# Fitting a minibinder to a Caldisphaera metallopeptidase

The binder covers a mostly hydrophobic face of a β-sheet in a metallopeptidase from Caldisphaera sp., along with the sheet's edge, a neighbouring helix and surrounding loops. The binder's strand pairs with that edge, its first helix lies across the face, and its second helix meets the target's helix and the loop beyond.

Target sequence: MIKYQKDIKLENLVRCVILSLNMDYIKQDNVFIIRSFNTKTKAVARIYSIPSAIRYVMKIEPIYVIEIISEKFDKLTYDEKVKVIIHELLHIPIGFTGGLRPHGDKVNERIVNKLFKKINLENCIY

Starting binder, 93 residues: QSAEILLELSADDDDDDELHMFAAVFIAMFEMYQRAKRKLKENPNSKNGKELKERAKRYRRQLKAFFKLLAAMAEENPKFDSFLKSFAKLIKQ

Backbone model:
């Protein structure tokens, strides 16, 4: 049985990363962080947006959901956890449009590592 | 307890991205509804009280519309059945 739970500490870490990287285009009230348990995915985390047709019919603004796969994420070191979070956040486009940036020039391990090297996590409690 | 609404899905042999996407969407929409209700309850006399009430009504209608969509999908794919039961319980409150 797949289980979803909210984790306030994890949510606070994600929001601290957003602030520390100056990702001002991210509307934080419209980004939701949730843990999952008992999934079969190979992923450590996933990001979802609502398909544009559904947003149009339901008349909702863009939102994003970052799913943290607990069984894989909890085995990571702190640094690895932060890199995973940076990776998922890079999928959010500058316009906060409700689309997702694909893997490629804007979303890859090299960019994640570059941002990780310069991020200041002094005020991030986890 | 202090965790938001716990949504449980029947575990299946497939890690279906579509099922996870709909679960994530529901959790987000339900959270938006709860925030609107909570803000209205905490500040009923605010100058934005009418807007908060209208927003909560809109979010509730959206949740019900989403439920109807999932009900139609469940007729074709029973993997959504446990999802519908969880949704119905949460929306009915």
């Amino acid at each position: 049985m797949i289980k979803y739970q909210k984790d306030i500490k994890l949510e606070n870490l994600v929001r601290c990363v957003i602030l520390s990287l100056n990702m001002d285009y991210i509307k934080q009230d419209n980004v939701f962080i949730i843990r999952s348990f008992n999934t079969k995915t190979k992923a450590v985390a996933r990001i979802y947006s609502i398909p544009s047709a559904i947003r149009y019919v339901m008349k909702i603004e863009p939102i994003y959901v970052i799913e943290i796969i607990s069984e894989k994420f909890d085995k990571l070191t702190y640094d690895e956890k932060v890199k995973v979070i940076i990776h998922e956040l890079l999928h959010i486009p500058i316009g906060f449009t409700g689309g997702l940036r694909p893997h490629g020039d804007k979303v890859n391990e090299r960019i994640v590592n570059k941002l990780f090297k310069k991020i200041n996590l002094e005020n991030c409690i986890y | 307890q202090s965790a938001e609404i716990l949504l449980e899905l029947s575990a299946d042999d497939d890690d279906d991205d579509e099922l996870h996407m709909f679960a994530a969407v529901f959790i987000a929409m339900f959270e938006m509804y709860q925030r609107a209700k909570r803000k209205l309850k905490e500040n009923p006399n605010s100058k934005n009280g009418k807007e908060l009430k209208e927003r909560a009504k809109r979010y509730r209608r959206q949740l019900k519309a989403f439920f109807k969509l999932l009900a139609a999908m469940a007729e074709e794919n029973p993997k959504f059945d446990s999802f519908l039961k969880s949704f119905a319980k949460l929306i009915k409150q």

Every structure and binding effect here is computed rather than measured. Edited residues always belong to the binder.

## Step 1

Glu8 in the strand touches target Met1, loop residue Asp15 meets target Lys40 and Thr41, and Met29 in the first helix rests against target Met58. What do Glu8Pro, Asp15Gln and Met29Asn do?

Result: They are predicted to diminish binding, so the starting design stays. No reliable pose emerges, though proline may disturb the strand and polar asparagine may suit a hydrophobic patch poorly.

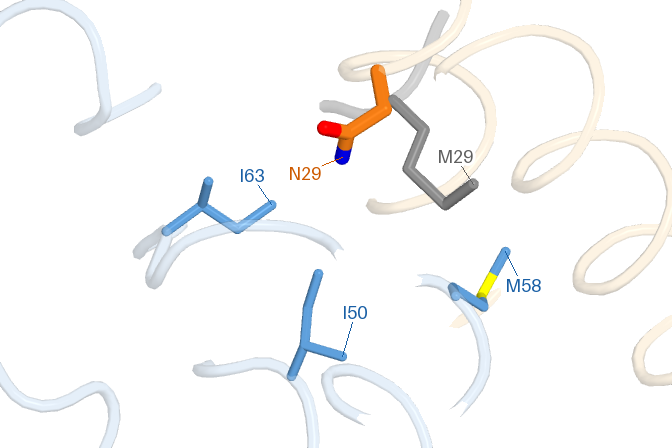
Met29Asn, laid onto the earlier pose near target Ile50, Met58 and Ile63, with the old side chain gray, the new one orange and target residues blue. Only one of the repeated predictions is pictured each time, with dashes for its possible hydrogen bonds; some don't hold up in repeat predictions, and the text doesn't count them.

## Step 2

Loop residue Ala11 grazes target Met1 and Ile2, and Asp15 meets target Lys40 and Thr41. His20, in the first helix, hydrogen-bonds to target Tyr4. How do Ala11Phe, Asp15Leu and His20Leu fare?

Result: This variant is expected to be a weaker binder and is dropped. Its placement is uncertain, but neither leucine side chain can form hydrogen bonds, which may contribute.

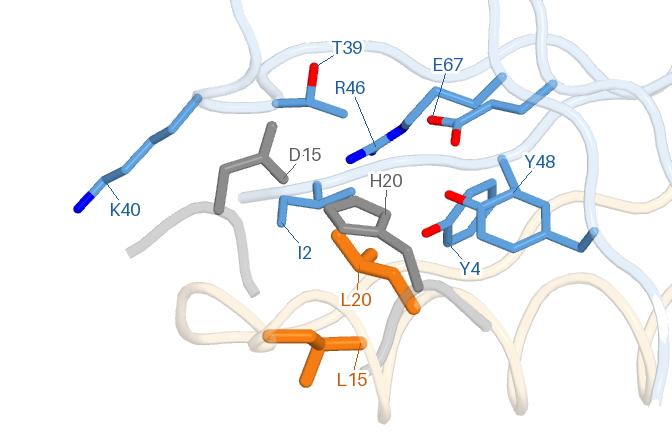
His20Leu and Asp15Leu near target Tyr4, Lys40 and Tyr48.

## Step 3

Glu8 touches target Met1. In the first helix, Met21 covers target Tyr48 and Pro51, and Ala23 meets target Tyr4. What follows from Glu8Ile, Met21Ile and Ala23Arg?

Result: Predicted binding diminishes, and the edits are discarded. Ile21 misses target Tyr48, while binder Asp17 loses its salt bridge to target Arg46 and His20 its hydrogen bond to target Tyr4. Bulky Arg23 may displace the helix.

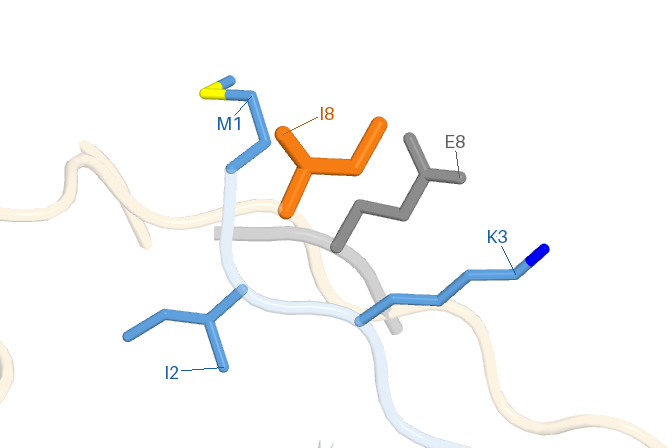
Glu8Ile beside target Met1, Ile2 and Lys3.

## Step 4

Leu7 pairs its backbone with target Tyr4, and Asp17, early in the first helix, forms a salt bridge with target Arg46. What happens with Leu7Met and Asp17Ser?

Result: A weaker binder is expected, so the start stands. Serine cannot form the salt bridge, but without a dependable pose the cause is unresolved.

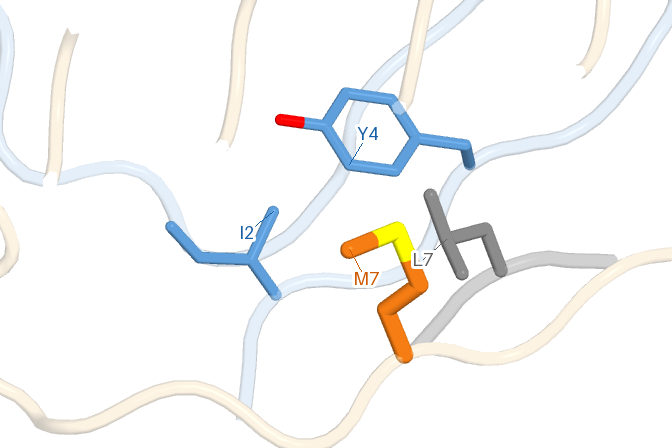
Leu7Met beside target Ile2 and Tyr4.

## Step 5

Phe30, in the first helix, makes no lasting contact with the target. What does Phe30Ala do?

Result: It is predicted to boost binding and gives the best design so far. Ala30 makes no lasting contact either, so contacts do not explain the gain. Removing the ring may let the binder's helices settle differently.

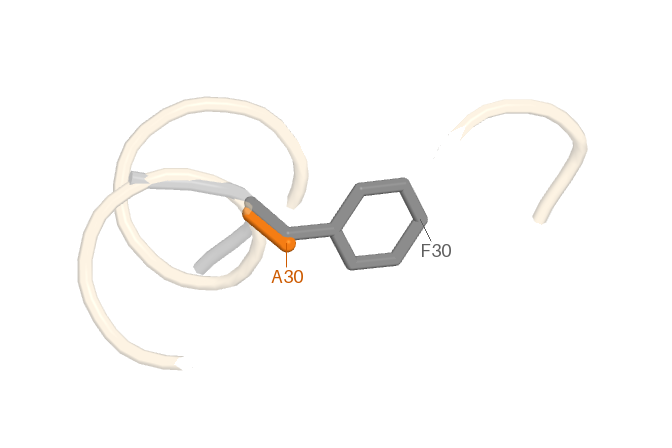
Phe30Ala, with no target residue near enough to draw.

## Step 6

In this design, Ala11 brushes target Met1 and Met29 leans on target Ile60. How do Ala11Ile and Met29Leu compare?

Result: The variant is expected to be a stronger binder, and both edits are kept. Ile11 grazes target Ile2 and Leu29 still meets target Ile60, while some strand contacts disappear. Leucine may suit this hydrophobic patch, but the contacts offer no clear explanation.

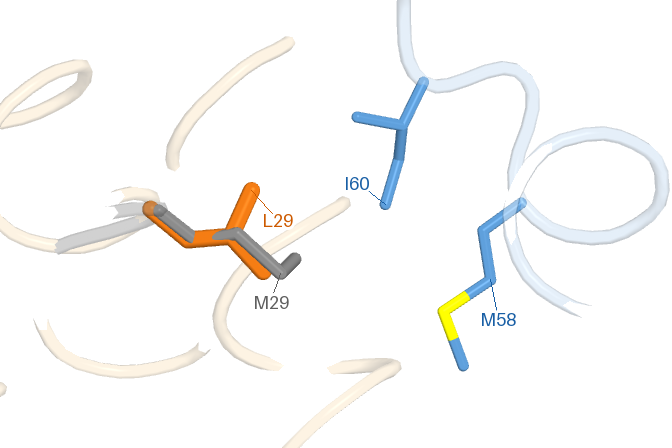
Met29Leu beside target Met58 and Ile60.

## Step 7

Leu7 pairs with and lies against target Tyr4. His20 hydrogen-bonds to that tyrosine and touches target Arg46 and Tyr48. What about Leu7Asp and His20Arg?

Result: The pair is predicted to diminish binding and is dropped. Arg20 gains a salt bridge to target Glu67 but sits near the positive target Arg46, and Asp7 loses the backbone pairing. Repulsion and a loosened strand may outweigh the new bridge.

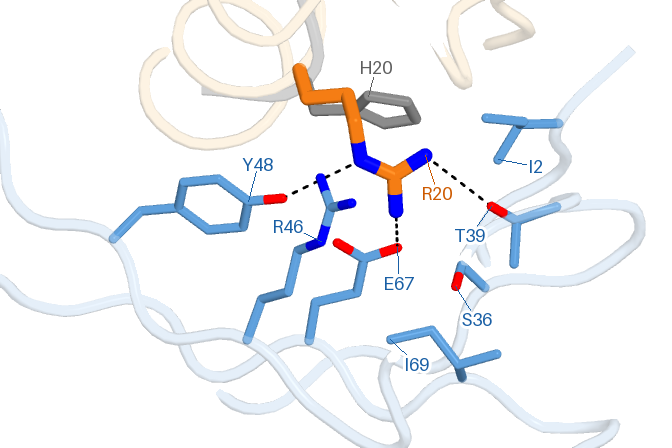
His20Arg among target Thr39, Arg46, Tyr48 and Glu67.

## Step 8

Loop residue Ser10 skims target Met1, Tyr59 in the second helix hydrogen-bonds to target Glu61, and Phe83 in the third has no regular target partner. What do Ser10Glu, Tyr59Arg and Phe83Leu bring?

Result: Together they are predicted to boost binding, giving the best design so far. Arg59 forms a salt bridge with target Glu61, and binder Leu29 and Met32 shift onto target Met58 and Ile60, respectively. The charge pair is a plausible contributor, though it is not tested alone.

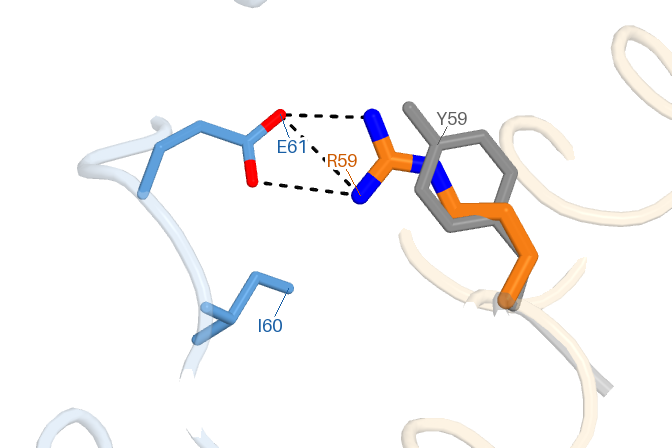
Tyr59Arg beside target Ile60 and Glu61.

## Step 9

Val25, in the first helix, sits against target Ile50. What is the effect of Val25Ile?

Result: Predicted binding is about the same, so valine stays. Isoleucine touches the same residue, and its extra carbon apparently adds little.

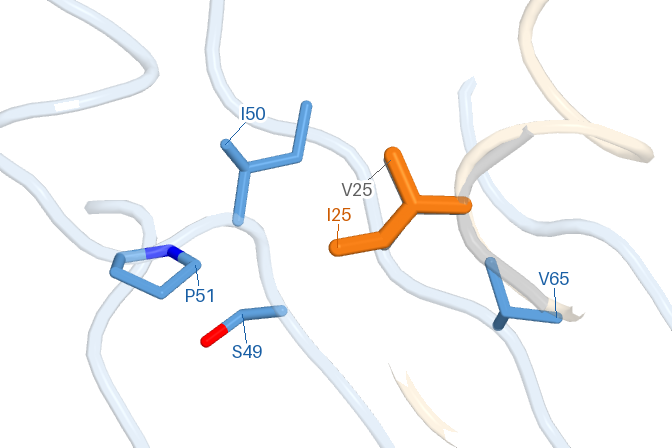
Val25Ile near target Ile50, Pro51 and Val65.

## Step 10

Leu7 pairs with target Tyr4, and loop residue Asp14 just reaches target Lys40. How do Leu7Val and Asp14Asn fare?

Result: No clear change in binding is expected, and neither is kept. Val7, hydrophobic and well suited to strands, preserves the pairing. Asn14 settles against target Ile2 and Lys40 without evident benefit.

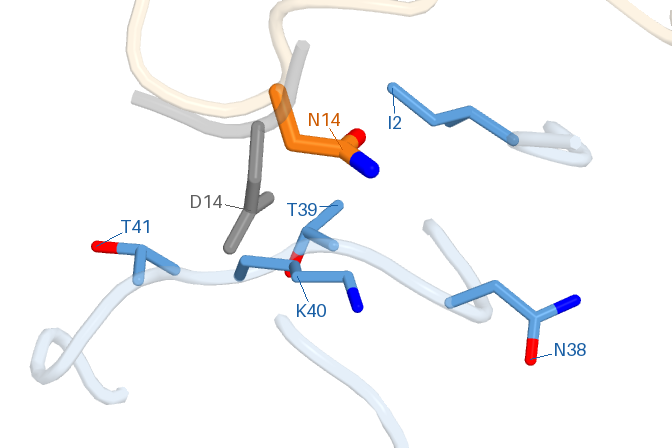
Asp14Asn near target Ile2 and Lys40.

## Step 11

Leu7 pairs with target Tyr4, Leu29 touches target Met58, and Phe66 in the second helix covers target Ile54 and Met58. What follows from Leu7Phe, Leu29Phe and Phe66His?

Result: A much weaker binder is expected, and the variant is discarded. Phe7 loses the backbone pairing, Phe29 moves to target Ile50, Ile60 and Ile63, and His66 disengages. The added rings may crowd the fit, while histidine is probably too polar for its patch.

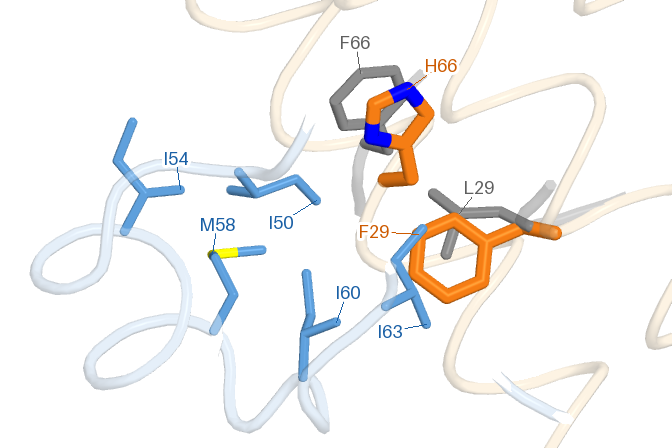
Leu29Phe and Phe66His near target Ile50, Ile54, Met58 and Ile60.

## Step 12

Ala24, in the first helix, nestles against target Tyr48 and Val65. What does Ala24Val do?

Result: It leaves predicted binding essentially unchanged, so alanine remains. Valine also reaches target Tyr4, suggesting there is room here but little reward for filling it.

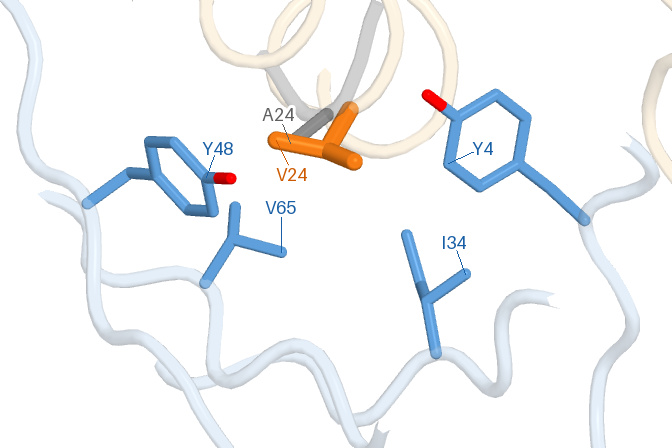
Ala24Val among target Tyr4, Ile34, Tyr48 and Val65.

## Step 13

Strand residue Glu4 pairs with target Lys6, Arg35 in the first helix hydrogen-bonds to the backbone of target Asp29, and Phe66 covers target Ile54 and Met58. What about Glu4Ile, Arg35Tyr and Phe66Leu?

Result: These edits are predicted to diminish binding sharply and are dropped. Both hydrogen-bonding contacts vanish, and Leu66 reaches only target Met58. As in step 11, losing Phe66 may matter, though other edits accompany it both times.

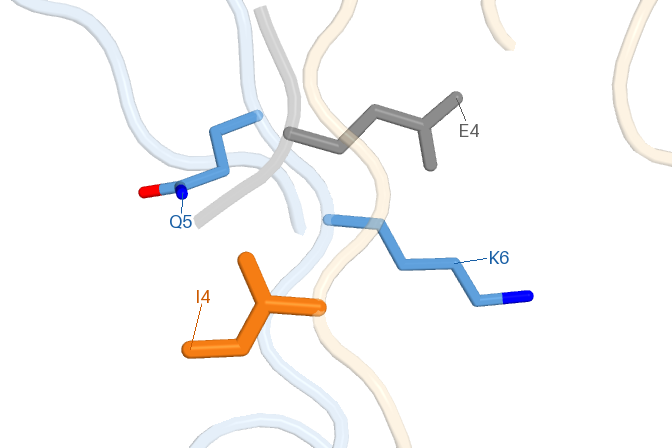
Glu4Ile near target Gln5 and Lys6, with the old binder laid onto the new pose.

## Step 14

Ala3, just before the strand, grazes target Gln5 and Lys6, while His20 hydrogen-bonds to target Tyr4 and Arg46. What happens with Ala3Asp and His20Pro?

Result: Binding is expected to hold roughly steady, and neither edit is adopted. Pro20 rests against target Arg46 and Tyr48 without those hydrogen bonds, and binder Asp17 and Glu31 lose their salt bridges. These polar links seem dispensable here, and proline may be tolerated because it lies near the helix's start.

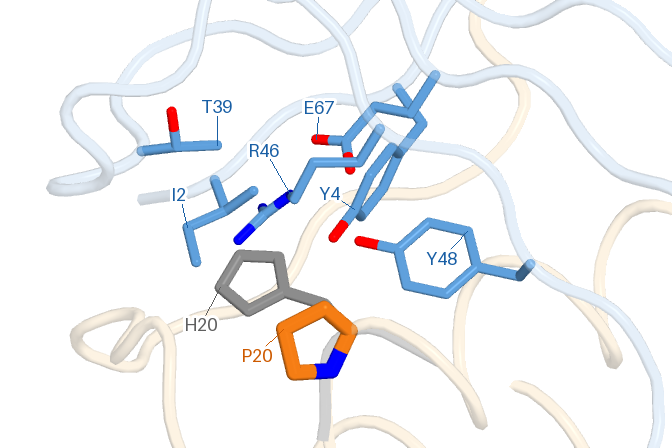
His20Pro near target Tyr4, Arg46 and Tyr48.

## Step 15

Strand residue Ile5 touches target Lys3. In the first helix, Val25 meets target Ile50, and Ile27 meets target Tyr4 and Ile34. How do Ile5Tyr, Val25Leu and Ile27Tyr compare?

Result: Predicted binding diminishes, so none is kept. Tyr5 leaves target Lys3, and Tyr27 trades target Tyr4 for target Lys6 and Phe32. The tyrosines may be too bulky for the original packing.

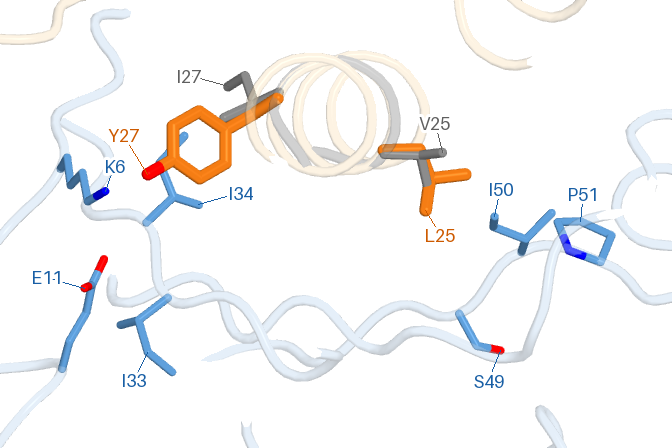
Ile27Tyr and Val25Leu near target Lys6, Ile34 and Ile50.

## Step 16

Glu4 pairs its backbone with target Lys6. What does Glu4Asp do?

Result: A comparable binder is expected, and glutamate stays. Aspartate keeps both the pairing and the charge, so side-chain length seems to matter little.

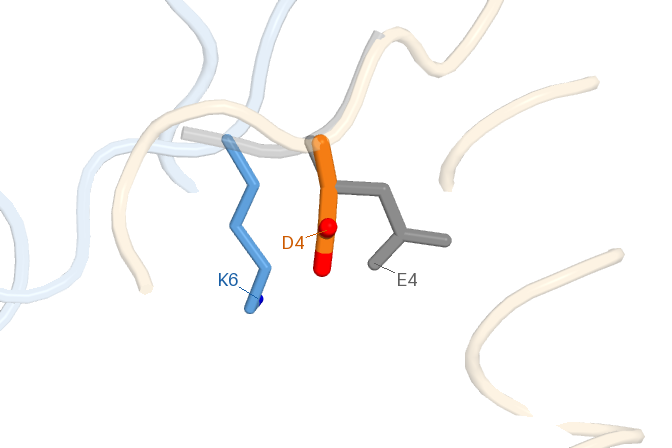
Glu4Asp beside target Lys6.

## Step 17

Along the strand, Glu4 pairs with target Lys6, Ile5 touches target Lys3, and Leu7 pairs with target Tyr4. What follows from Glu4Gly, Ile5Leu and Leu7Asp?

Result: The set is predicted to diminish binding and is discarded. Those contacts fade, and binder Ile11 replaces Leu9 in pairing with target Ile2. Glycine and aspartate are poor strand formers, which may let the strand slip.

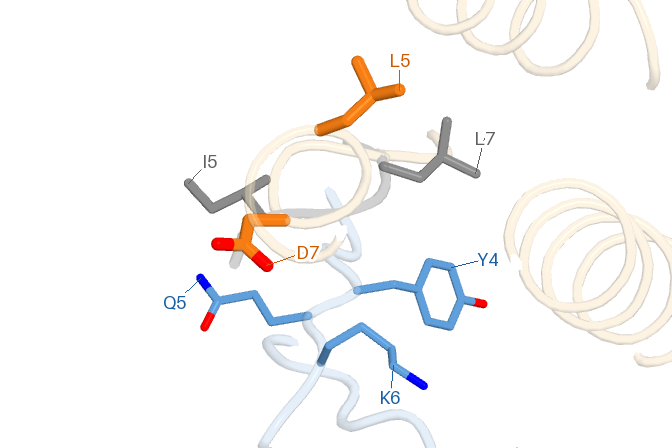
Leu7Asp and Ile5Leu near target Tyr4, Gln5 and Lys6, with the old binder laid onto the new pose.

## Step 18

Loop residue Asp12 brushes target Lys40, Ala23 sits against target Tyr4, and Arg59 forms a salt bridge with target Glu61. How do Asp12Tyr, Ala23Gly and Arg59Met fare?

Result: The variant is expected to be a far weaker binder and is dropped. Tyr12 and Gly23 make no lasting target contact, and Met59 cannot form the bridge. The lost charge pair and a helix loosened by glycine could both contribute.

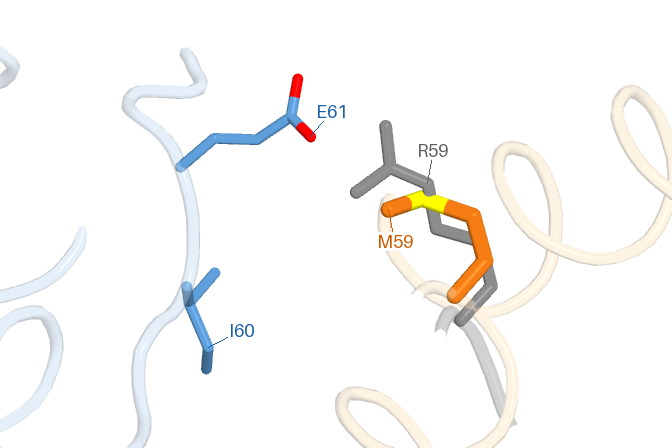
Arg59Met beside target Ile60 and Glu61.

## What this target wants

The best design overall comes from step 8 and is expected to be a far stronger binder than the start. It carries Ser10Glu, Ala11Ile, Met29Leu, Phe30Ala, Tyr59Arg and Phe83Leu.

Final binder: QSAEILLELEIDDDDDDELHMFAAVFIALAEMYQRAKRKLKENPNSKNGKELKERAKRRRRQLKAFFKLLAAMAEENPKFDSLLKSFAKLIKQ

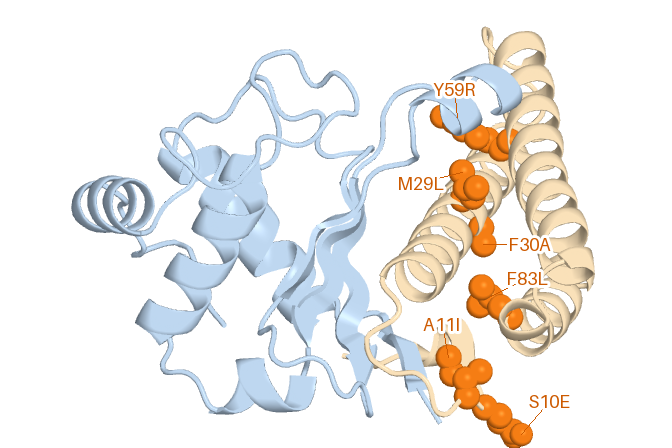
The final complex, with the target pale blue, the binder pale orange and side chains that differ from the start as orange spheres.

The predictions favor a binder strand, positions 4 to 9, paired with target Ile2, Tyr4 and Lys6, with leucine or valine at position 7. Across the sheet, they favor a hydrophobic helix face built from binder Met21, Ala23, Ala24, Val25, Ile27, Ala28 and Met32. Slightly larger side chains at 24 or 25 add nothing clear, and alanine is preferred to phenylalanine at 30, despite lacking steady target contact.

Around target Ile54, Met58 and Glu61, the favored combination is binder Leu29, Phe66 and positively charged Arg59, although none is tested alone. Position 20 appears able to do without its hydrogen bonds when it keeps its packing.

Judging from combined edits, the predictions argue against glycine, proline or a position 7 aspartate in the strand, new aromatic bulk at 7, 27 or 29, asparagine at 29, arginine or glycine at 23, and giving up Phe66 or the charge at 59.